Mutations in a minibinder against a WYL domain-containing protein

The target was a WYL domain-containing protein from Actinomycetes, possibly a single domain of it. Its binding site was a largely nonpolar surface formed by a helix, adjacent strands and loops.

Target sequence: MRWVIDAVAKVTIDAPVDGLEPIDSPVVNIGVLGELARACLLGRRVEFKHSQRNGATKDRRVDPLAMVNTVRRWYLVAFDVDTDDWQTYRVDRISDVAVSQMPIRSHTFPGPSVDEWVTRQLSAGWQQVTATVRVHATVDTVQRWVAPAWGAIEQETTRTTIVHAGAESYESIARWLLLLQADIEVLEPNELRTAFVHVAQQAARAAQPG

Starting binder, 70 residues: SEEYELAVLIQREGDIDNILVLVMKKNGKVVYMRKYRVDRSDPESRRRLEEIRREIREIARRYGVELRRR

In silico complex, binder last:
């Protein structure tokens, strides 16, 4: 029997289980996540390899601050001691984690609060493209699925919501919006319409026997 | 008044279930973590999983997180 745990707050069950994986939710190595969480809890310096989009890896040495789970992805917020700057790392791109016995150093925090800074960094780090869509669902329903880092939400009617989305690509926006399981109308731009067509073609090919 | 998030992650490798329990403040600061390893080939695995489930419920209660069934 698979473990199913209920929670009121954000609960992530991210496991390689029998059945379908979410299309836009990369599998997170639970060992990696656990070591990063332990380092955050204990206030310890961490070394790891971080994968770039082109497949290249870089060695990182960081003082971890926080872990954030939003829009089905895990992030590490940490001070990179080699670049002398705060960074946000996708945990699914982290490997070879080594938690040091060295305590983290005190670092000047760049904003008025950790909450505001984390929200701003996630927004800035994700938005290479933007789009505007109408979702045929209530604002309360859409708010459940859309973290502030992904975009702004405004109520249009009692039954429709406008989403101002941002992500690293139009394909990412399209895949994410499909998780809402609601009717969606693309208002702008046409590149998002094209991305939806591409995603639909991928789904159709997957359904073909040969 | 202070809000917490609880995450329970389960990852299966062969007969081994690796379970990670995290509690974080709303700003992502980790305040609790626990790891469990359950070998499903062990005849005691059912009992151990029930014990872990009880511990997770207690942790949720401690931090005021209401659990919902999935």
């Amino acid at each position: 029997m698979r473990w199913v745990i209920d929670a009121v707050a954000k609960v992530t069950i991210d496991a390689p289980v029998d059945g379908l994986e979410p299309i836009d939710s990369p599998v997170v190595n639970i060992g990696v996540l656990g070591e990063l969480a332990r380092a955050c809890l204990l206030g310890r310096r961490v070394e790891f390899k971080h994968s770039q989009r082109n497949g290249a890896t870089k060695d990182r040495r960081v003082d971890p601050l926080a872990m954030v789970n939003t829009v089905r992805r895990w992030y590490l917020v940490a001070f990179d001691v080699d670049t002398d700057d705060w960074q946000t790392y996708r945990v699914d791109r982290i490997s070879d984690v080594a938690v040091s016995q060295m305590p983290i150093r005190s670092h000047t925090f760049p904003g008025p609060s950790v909450d505001e800074w984390v929200t701003r960094q996630l927004s800035a780090g994700w938005q290479q493209v933007t789009a505007t869509v109408r979702v045929h669902a209530t604002v309360d329903t859409v708010q459940r699925w859309v973290a502030p880092a992904w975009g702004a939400i405004e109520q249009e009617t009692t039954r429709t919501t406008i989403v101002h989305a941002g992500a690293e690509s139009y394909e990412s926006i399209a895949r994410w919006l499909l998780l809402l399981q609601a009717d969606i109308e693309v208002l702008e731009p046409n590149e998002l319409r094209t991305a939806f067509v591409h995603v639909a073609q991928q789904a159709a090919r997957a359904a073909q026997p040969g | 008044s202070e809000e917490y998030e609880l995450a329970v992650l389960i990852q299966r490798e062969g007969d081994i279930d690796n379970i990670l329990v995290l509690v974080m403040k709303k700003n992502g600061k980790v305040v609790y973590m626990r790891k469990y390893r359950v070998d499903r080939s062990d005849p005691e695995s059912r009992r151990r999983l029930e014990e872990i489930r009880r511990e997770i419920r207690e942790i949720a209660r401690r931090y005021g997180v209401e659990l919902r069934r999935r």

All structures and outcomes were computed predictions, not laboratory measurements. Initially, binder strands lay across target I30, L33, A37 and W74. Each candidate was compared with the parent sequence, the best design up to that point. Mutations and their original residues belong to the binder.

1. Candidate 1 carried L6→V and G28→S. L6 had grazed target K10 and V11, and G28 had formed a backbone hydrogen bond with target M67. When both were introduced, the predicted verdict was improvement, and this became the parent sequence. V6 brushed target V8, while S28 kept the bond and added packing against target V114. Serine may have filled a small gap and steadied the strand.

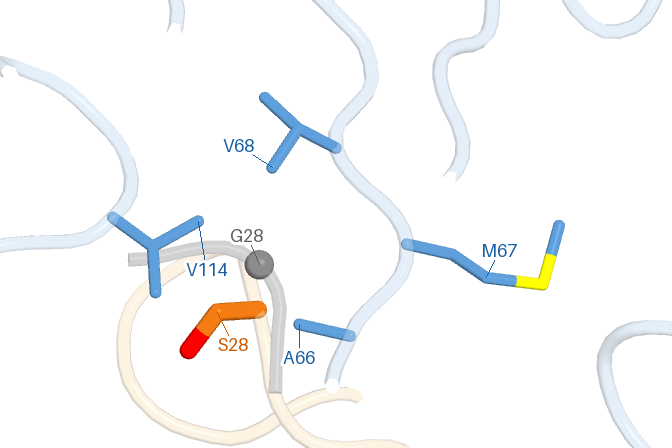
G28→S near target M67 and V114, with old side chains gray, new ones orange and target residues blue. Here and below, any dashes link polar atoms that lie close in one sampled model; a bond that most other predictions lack is treated as absent in the text.

2. Candidate 2 combined I19→V and L20→F. I19 had brushed target I30, and L20 had rested against target I30, L33 and G34. This binder was predicted to bind far more loosely and was dropped. No reliable pose emerged, possibly because phenylalanine was too bulky to lie so close to the target helix.

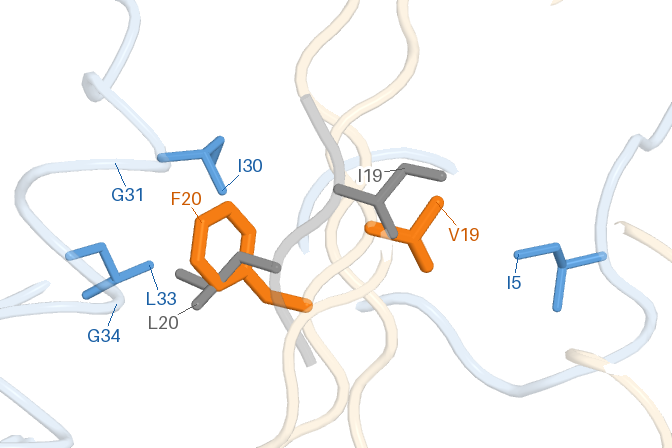
L20→F and I19→V near target I30, L33 and G34.

3. Candidate 3 carried S28→G and K29→E. S28 had contacted target M67 and V114, and K29 had grazed target L65 and A66. With these applied, expected binding was greatly reduced, and the parent sequence stayed. The binder could not be placed confidently. Because the starting design had tolerated G28, a negative charge beside this nonpolar patch was the likelier cause.

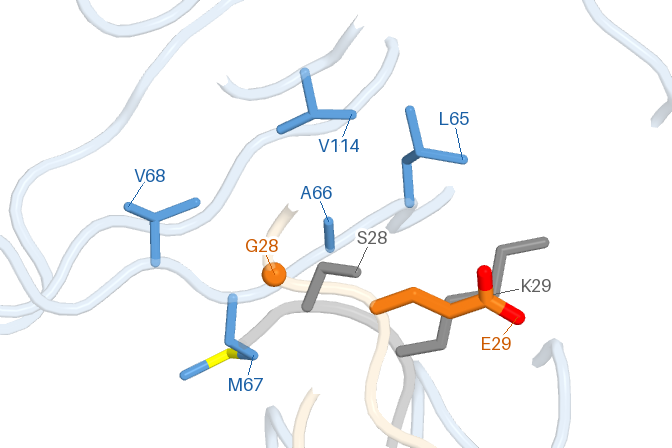
S28→G and K29→E near target L65, A66, M67 and V114.

4. Candidate 4 paired V31→T with M33→F. V31 had lightly touched target L41, and M33 had lain along target G34, A37, R38 and L41. The pair greatly worsened predicted binding and was discarded. No dependable pose remained. A rigid ring may have followed the helix surface less well than flexible methionine.

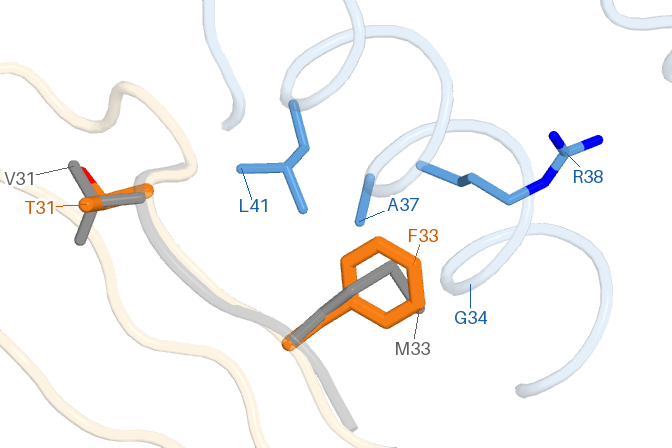
M33→F and V31→T, overlaid on the parent pose, near target G34, A37, R38 and L41.

5. Candidate 5 introduced I56→G in the binder's helix and E66→S in a loop, where neither residue had steadily contacted the target. It underperformed the parent sequence in the predictions and was dropped. Its placement was uncertain. Contacts did not explain this, although glycine could have destabilized the helix.

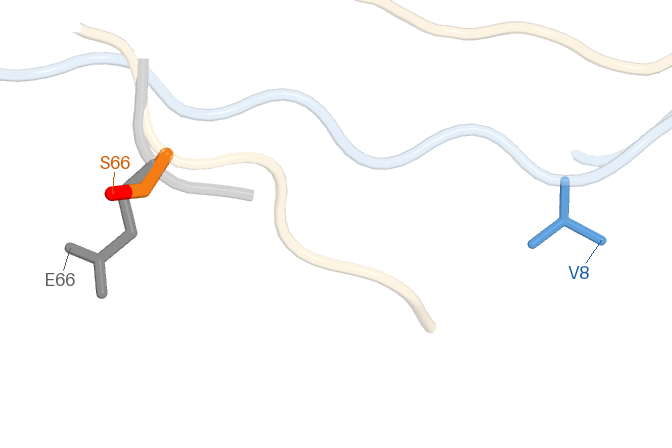
E66→S near target V8.

6. Candidate 6 carried I56→V and R70→D. I56 had no steady target partner, while R70 had leaned on target V4. The computed verdict was impairment, so neither was kept. V56 grazed target W3, and D70 lost its contact. The pose shifted, separating binder L9 from target I30 and L33, and binder L22 from target A37. That lost nonpolar packing probably contributed.

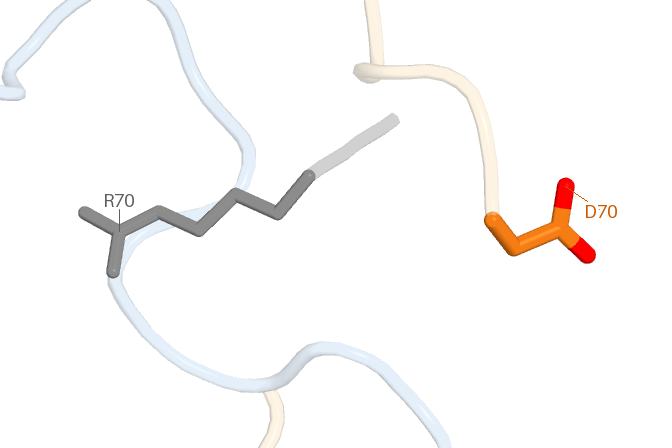
R70→D, with the old binder overlaid on the new pose and no target residue close enough to draw.

7. Candidate 7 combined V8→E and N27→M. V8 had packed against target I5, and N27 had hydrogen-bonded to target D115. It was predicted to bind more loosely and was set aside. E8 had no steady partner, M27 only brushed target M67, and a shift pulled binder V30 off target C40 and M67. Both mutations plausibly mismatched their surroundings, one adding charge and the other removing a hydrogen-bond donor.

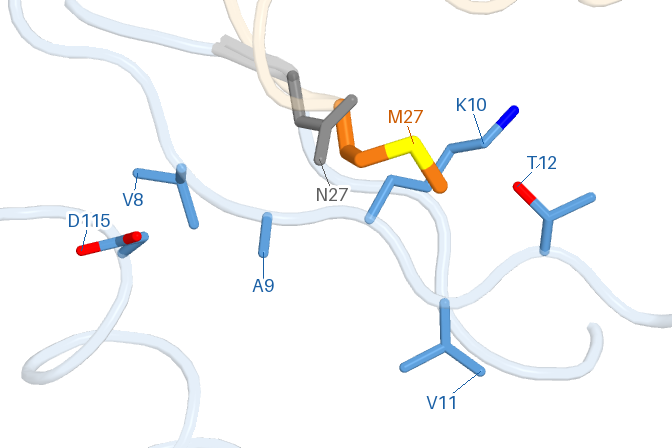
N27→M near target V8, K10 and D115.

8. Candidate 8 carried R53→Q and V65→I, at positions without steady target contacts. With these applied, modelled binding was reduced, and the parent sequence remained. The pose moved, Q53 stayed unengaged and I65 grazed target V8. The contacts offered no clear explanation.

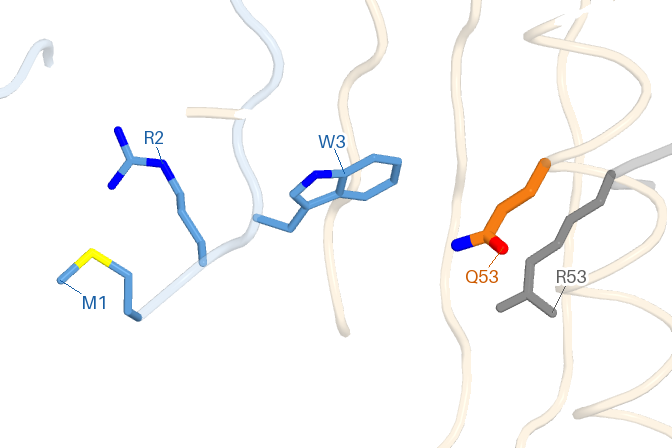
R53→Q near target M1, R2 and W3.

9. Candidate 9 paired L9→I with K29→Y. L9 had rested on target I30 and L33, and K29 had grazed target L65 and A66. The pair greatly improved predicted binding and gave a new parent sequence. I9 kept the same partners, while Y29 packed against target L65, A66 and V114. In the shifted pose, binder N18 reached target I30 and binder V30 left target M67. Tyrosine's broad ring probably covered the nonpolar patch better, and isoleucine suits strands, but their contributions were not separated.

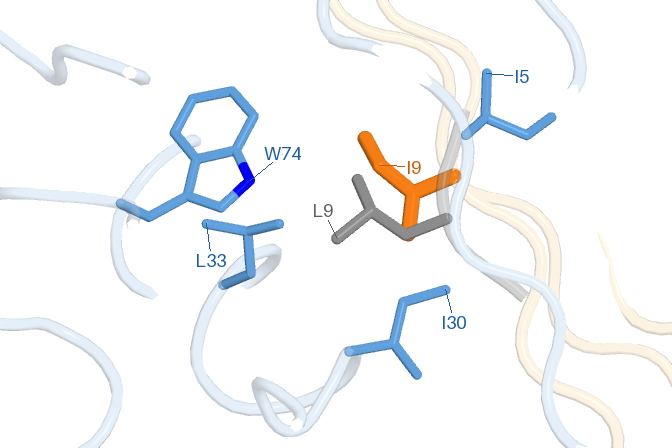
L9→I near target I30, L33 and W74.

10. Candidate 10 carried N27→V and Y29→L. N27 had skimmed target M67, V68, N69 and D115, and Y29 had covered target L65, A66 and V114. It fell far behind the parent sequence in the predictions and was discarded. V27 only grazed target M67, and L29 only target L65. As the pose moved, binder S28 lost target V114, and binder V30 lost target A37 and C40. Nonpolar character alone apparently could not replace the ring's reach, though losing asparagine may also have mattered.

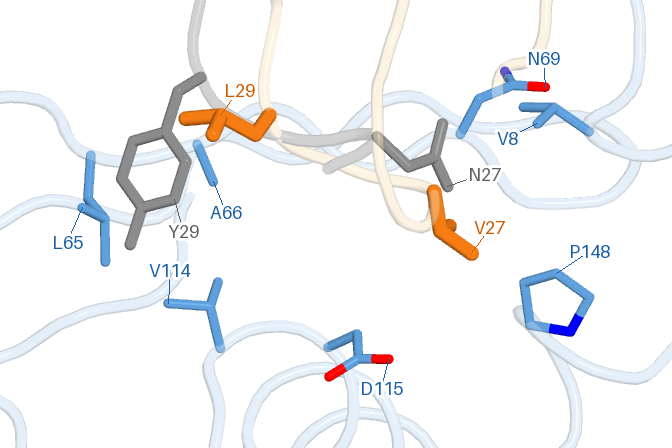
N27→V and Y29→L near target L65, A66, N69, V114 and D115.

11. Candidate 11 introduced I9→Y and L20→Y. Both original residues had packed against target I30 and L33, and L20 also against target G34. The predicted verdict was severe impairment, and the pair was dropped. No credible pose was found, suggesting that the rings crowded a patch suited to aliphatic side chains.

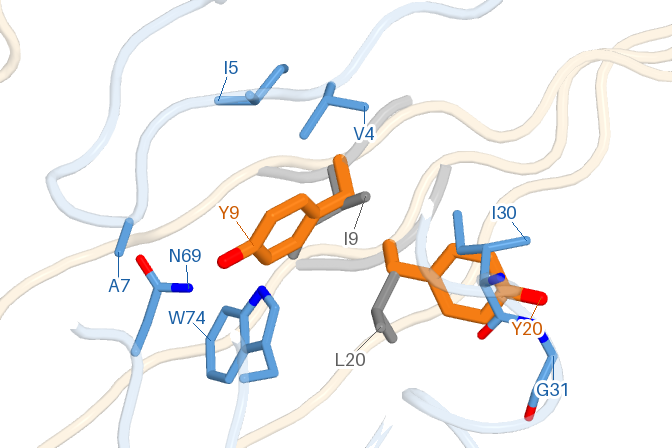
I9→Y and L20→Y, overlaid on the parent pose, near target I30, G31 and W74.

12. Candidate 12 combined L20→Q and R68→G. L20 had covered target I30, L33 and G34, whereas R68 had no steady partner. It was predicted to bind far more loosely and was not kept. Its position was unresolved. Burying a polar amide against nonpolar residues was probably costly, though glycine might also have loosened the binder's loop.

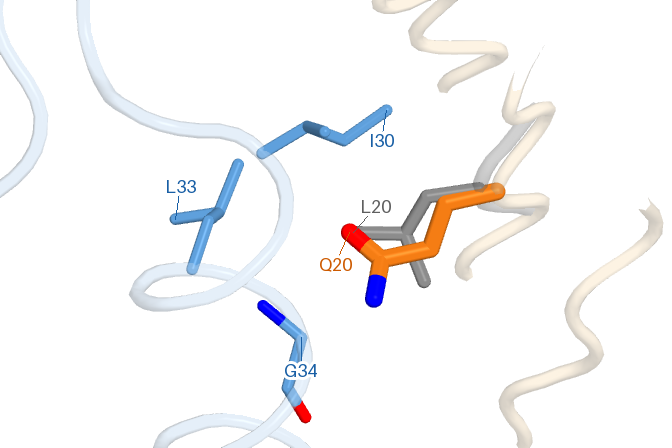
L20→Q, overlaid on the parent pose, near target I30, L33 and G34.

13. Candidate 13 carried E13→S and L20→F. E13 had no steady partner, and L20 had again met target I30, L33 and G34. With these applied, expected binding was greatly reduced, and the parent sequence stayed. No reliable pose appeared. The same result as candidate 2, with a different companion mutation, pointed toward phenylalanine.

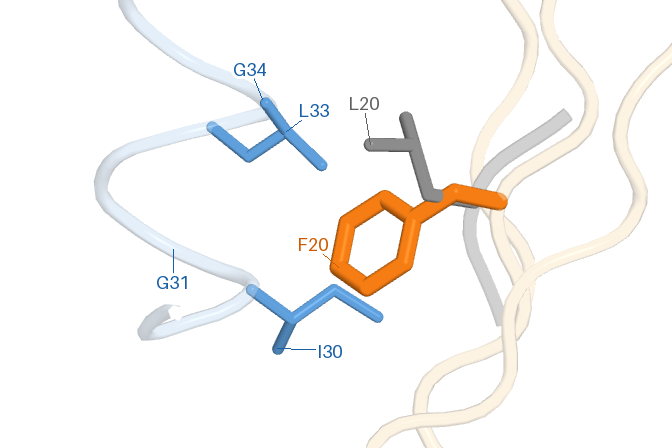
L20→F, overlaid on the parent pose, near target I30, L33 and G34.

14. Candidate 14 paired K26→E with V30→I. K26 had grazed target D115, and V30 had packed against target A37, C40 and L41. The pair improved predicted binding and was adopted as the parent sequence. The pose shifted, but both positions kept their partners. Isoleucine's extra carbon may have filled the nonpolar space better. Contacts suggested no benefit from glutamate near an aspartate, but neither mutation was tested alone.

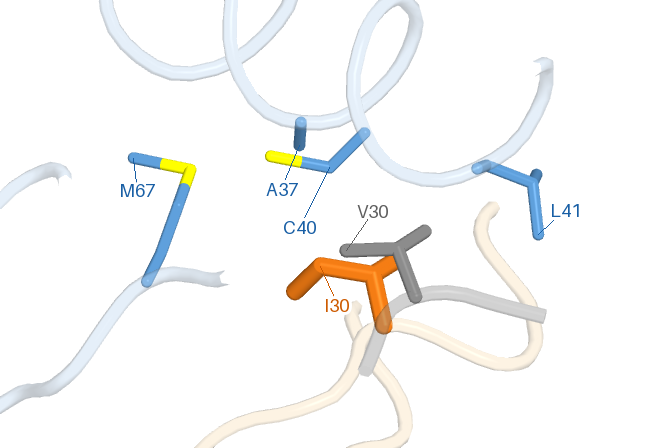
V30→I near target A37, C40, L41 and M67.

15. Candidate 15 carried E5→R and V31→A. E5 had no steady contact in the parent sequence, and V31 had brushed target L41. It roughly matched that sequence in the predictions and did not replace it. R5 stayed unengaged, and A31 still grazed target L41. A shift let binder N27 pack against and hydrogen-bond to target D115, without evident net gain. Both mutated positions appeared peripheral.

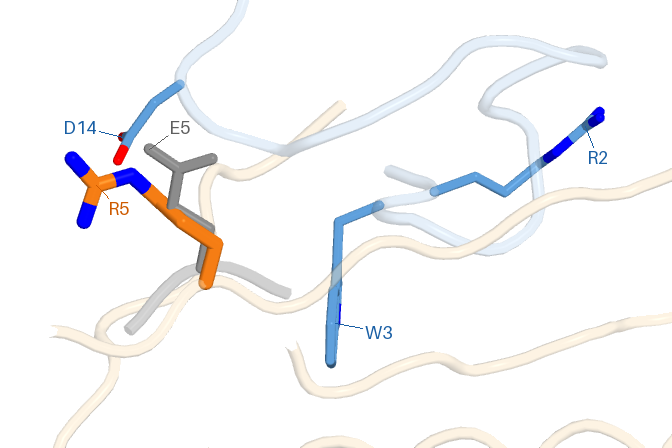
E5→R near target R2, W3 and D14.

16. Candidate 16 introduced the reversions I9→L and S28→G. I9 had contacted target I30, L33 and W74, and S28 target M67 and V114. The computed verdict was severe impairment, so neither was kept. The pose moved, L9 lost target I30, and G28 kept its backbone bond but lost target V114. A new salt bridge between binder R70 and target D6 apparently did not offset the lost packing.

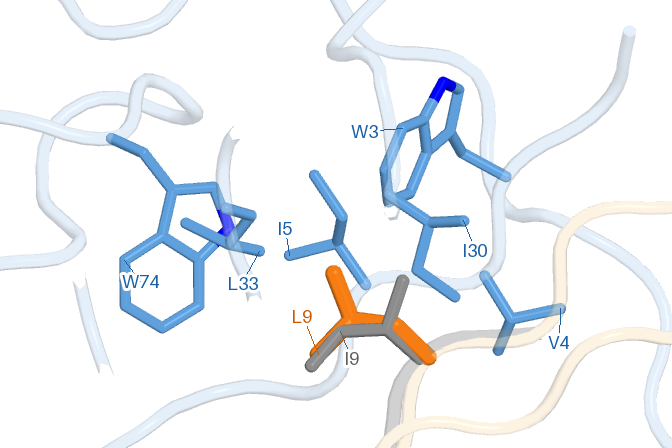
I9→L, with the old binder overlaid on the new pose, near target I30, L33 and W74.

The best design overall was candidate 14, carrying L6→V, L9→I, K26→E, G28→S, K29→Y and V30→I. It was predicted to bind far better than the starting design, with a confidently modelled interface.

Final binder: SEEYEVAVIIQREGDIDNILVLVMKENSYIVYMRKYRVDRSDPESRRRLEEIRREIREIARRYGVELRRR

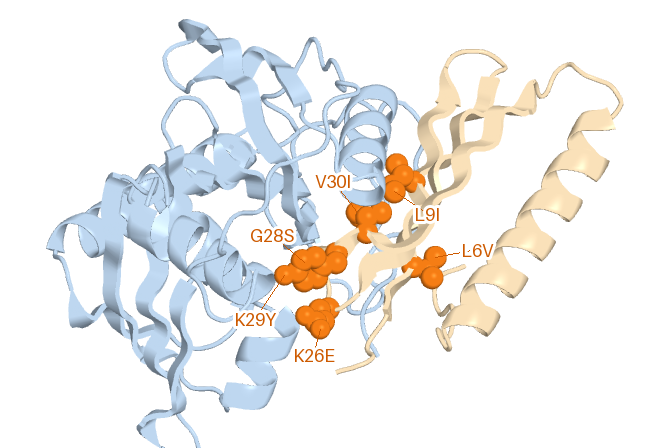
The final complex, with the target pale blue, the binder pale orange and side chains differing from the start as orange spheres.

For this target, the predictions favored closely fitted nonpolar side chains on the binder's strands: I9 and L20 over target I30 and L33, and binder I30 against target A37, C40 and L41. Flexible binder M33 followed the target helix, while binder A7, L22 and M24 met target W74. At the site's edge, the predictions favored a small serine at binder position 28, with its backbone bonded to target M67, and an aromatic tyrosine at 29 spanning target L65, A66 and V114. Polar anchors came from binder Q11, hydrogen-bonded to the backbone of target V28 and I30, and binder K35, paired with target E35.

The predictions disfavored aromatic rings at binder positions 9, 20 and 33, glutamine at 20, glycine at 28 or 56, glutamate at 8 or 29, leucine at 29, and nonpolar replacements for N27. All mutations came in pairs, so these individual preferences remained inferences, with the most consistent support for keeping L20.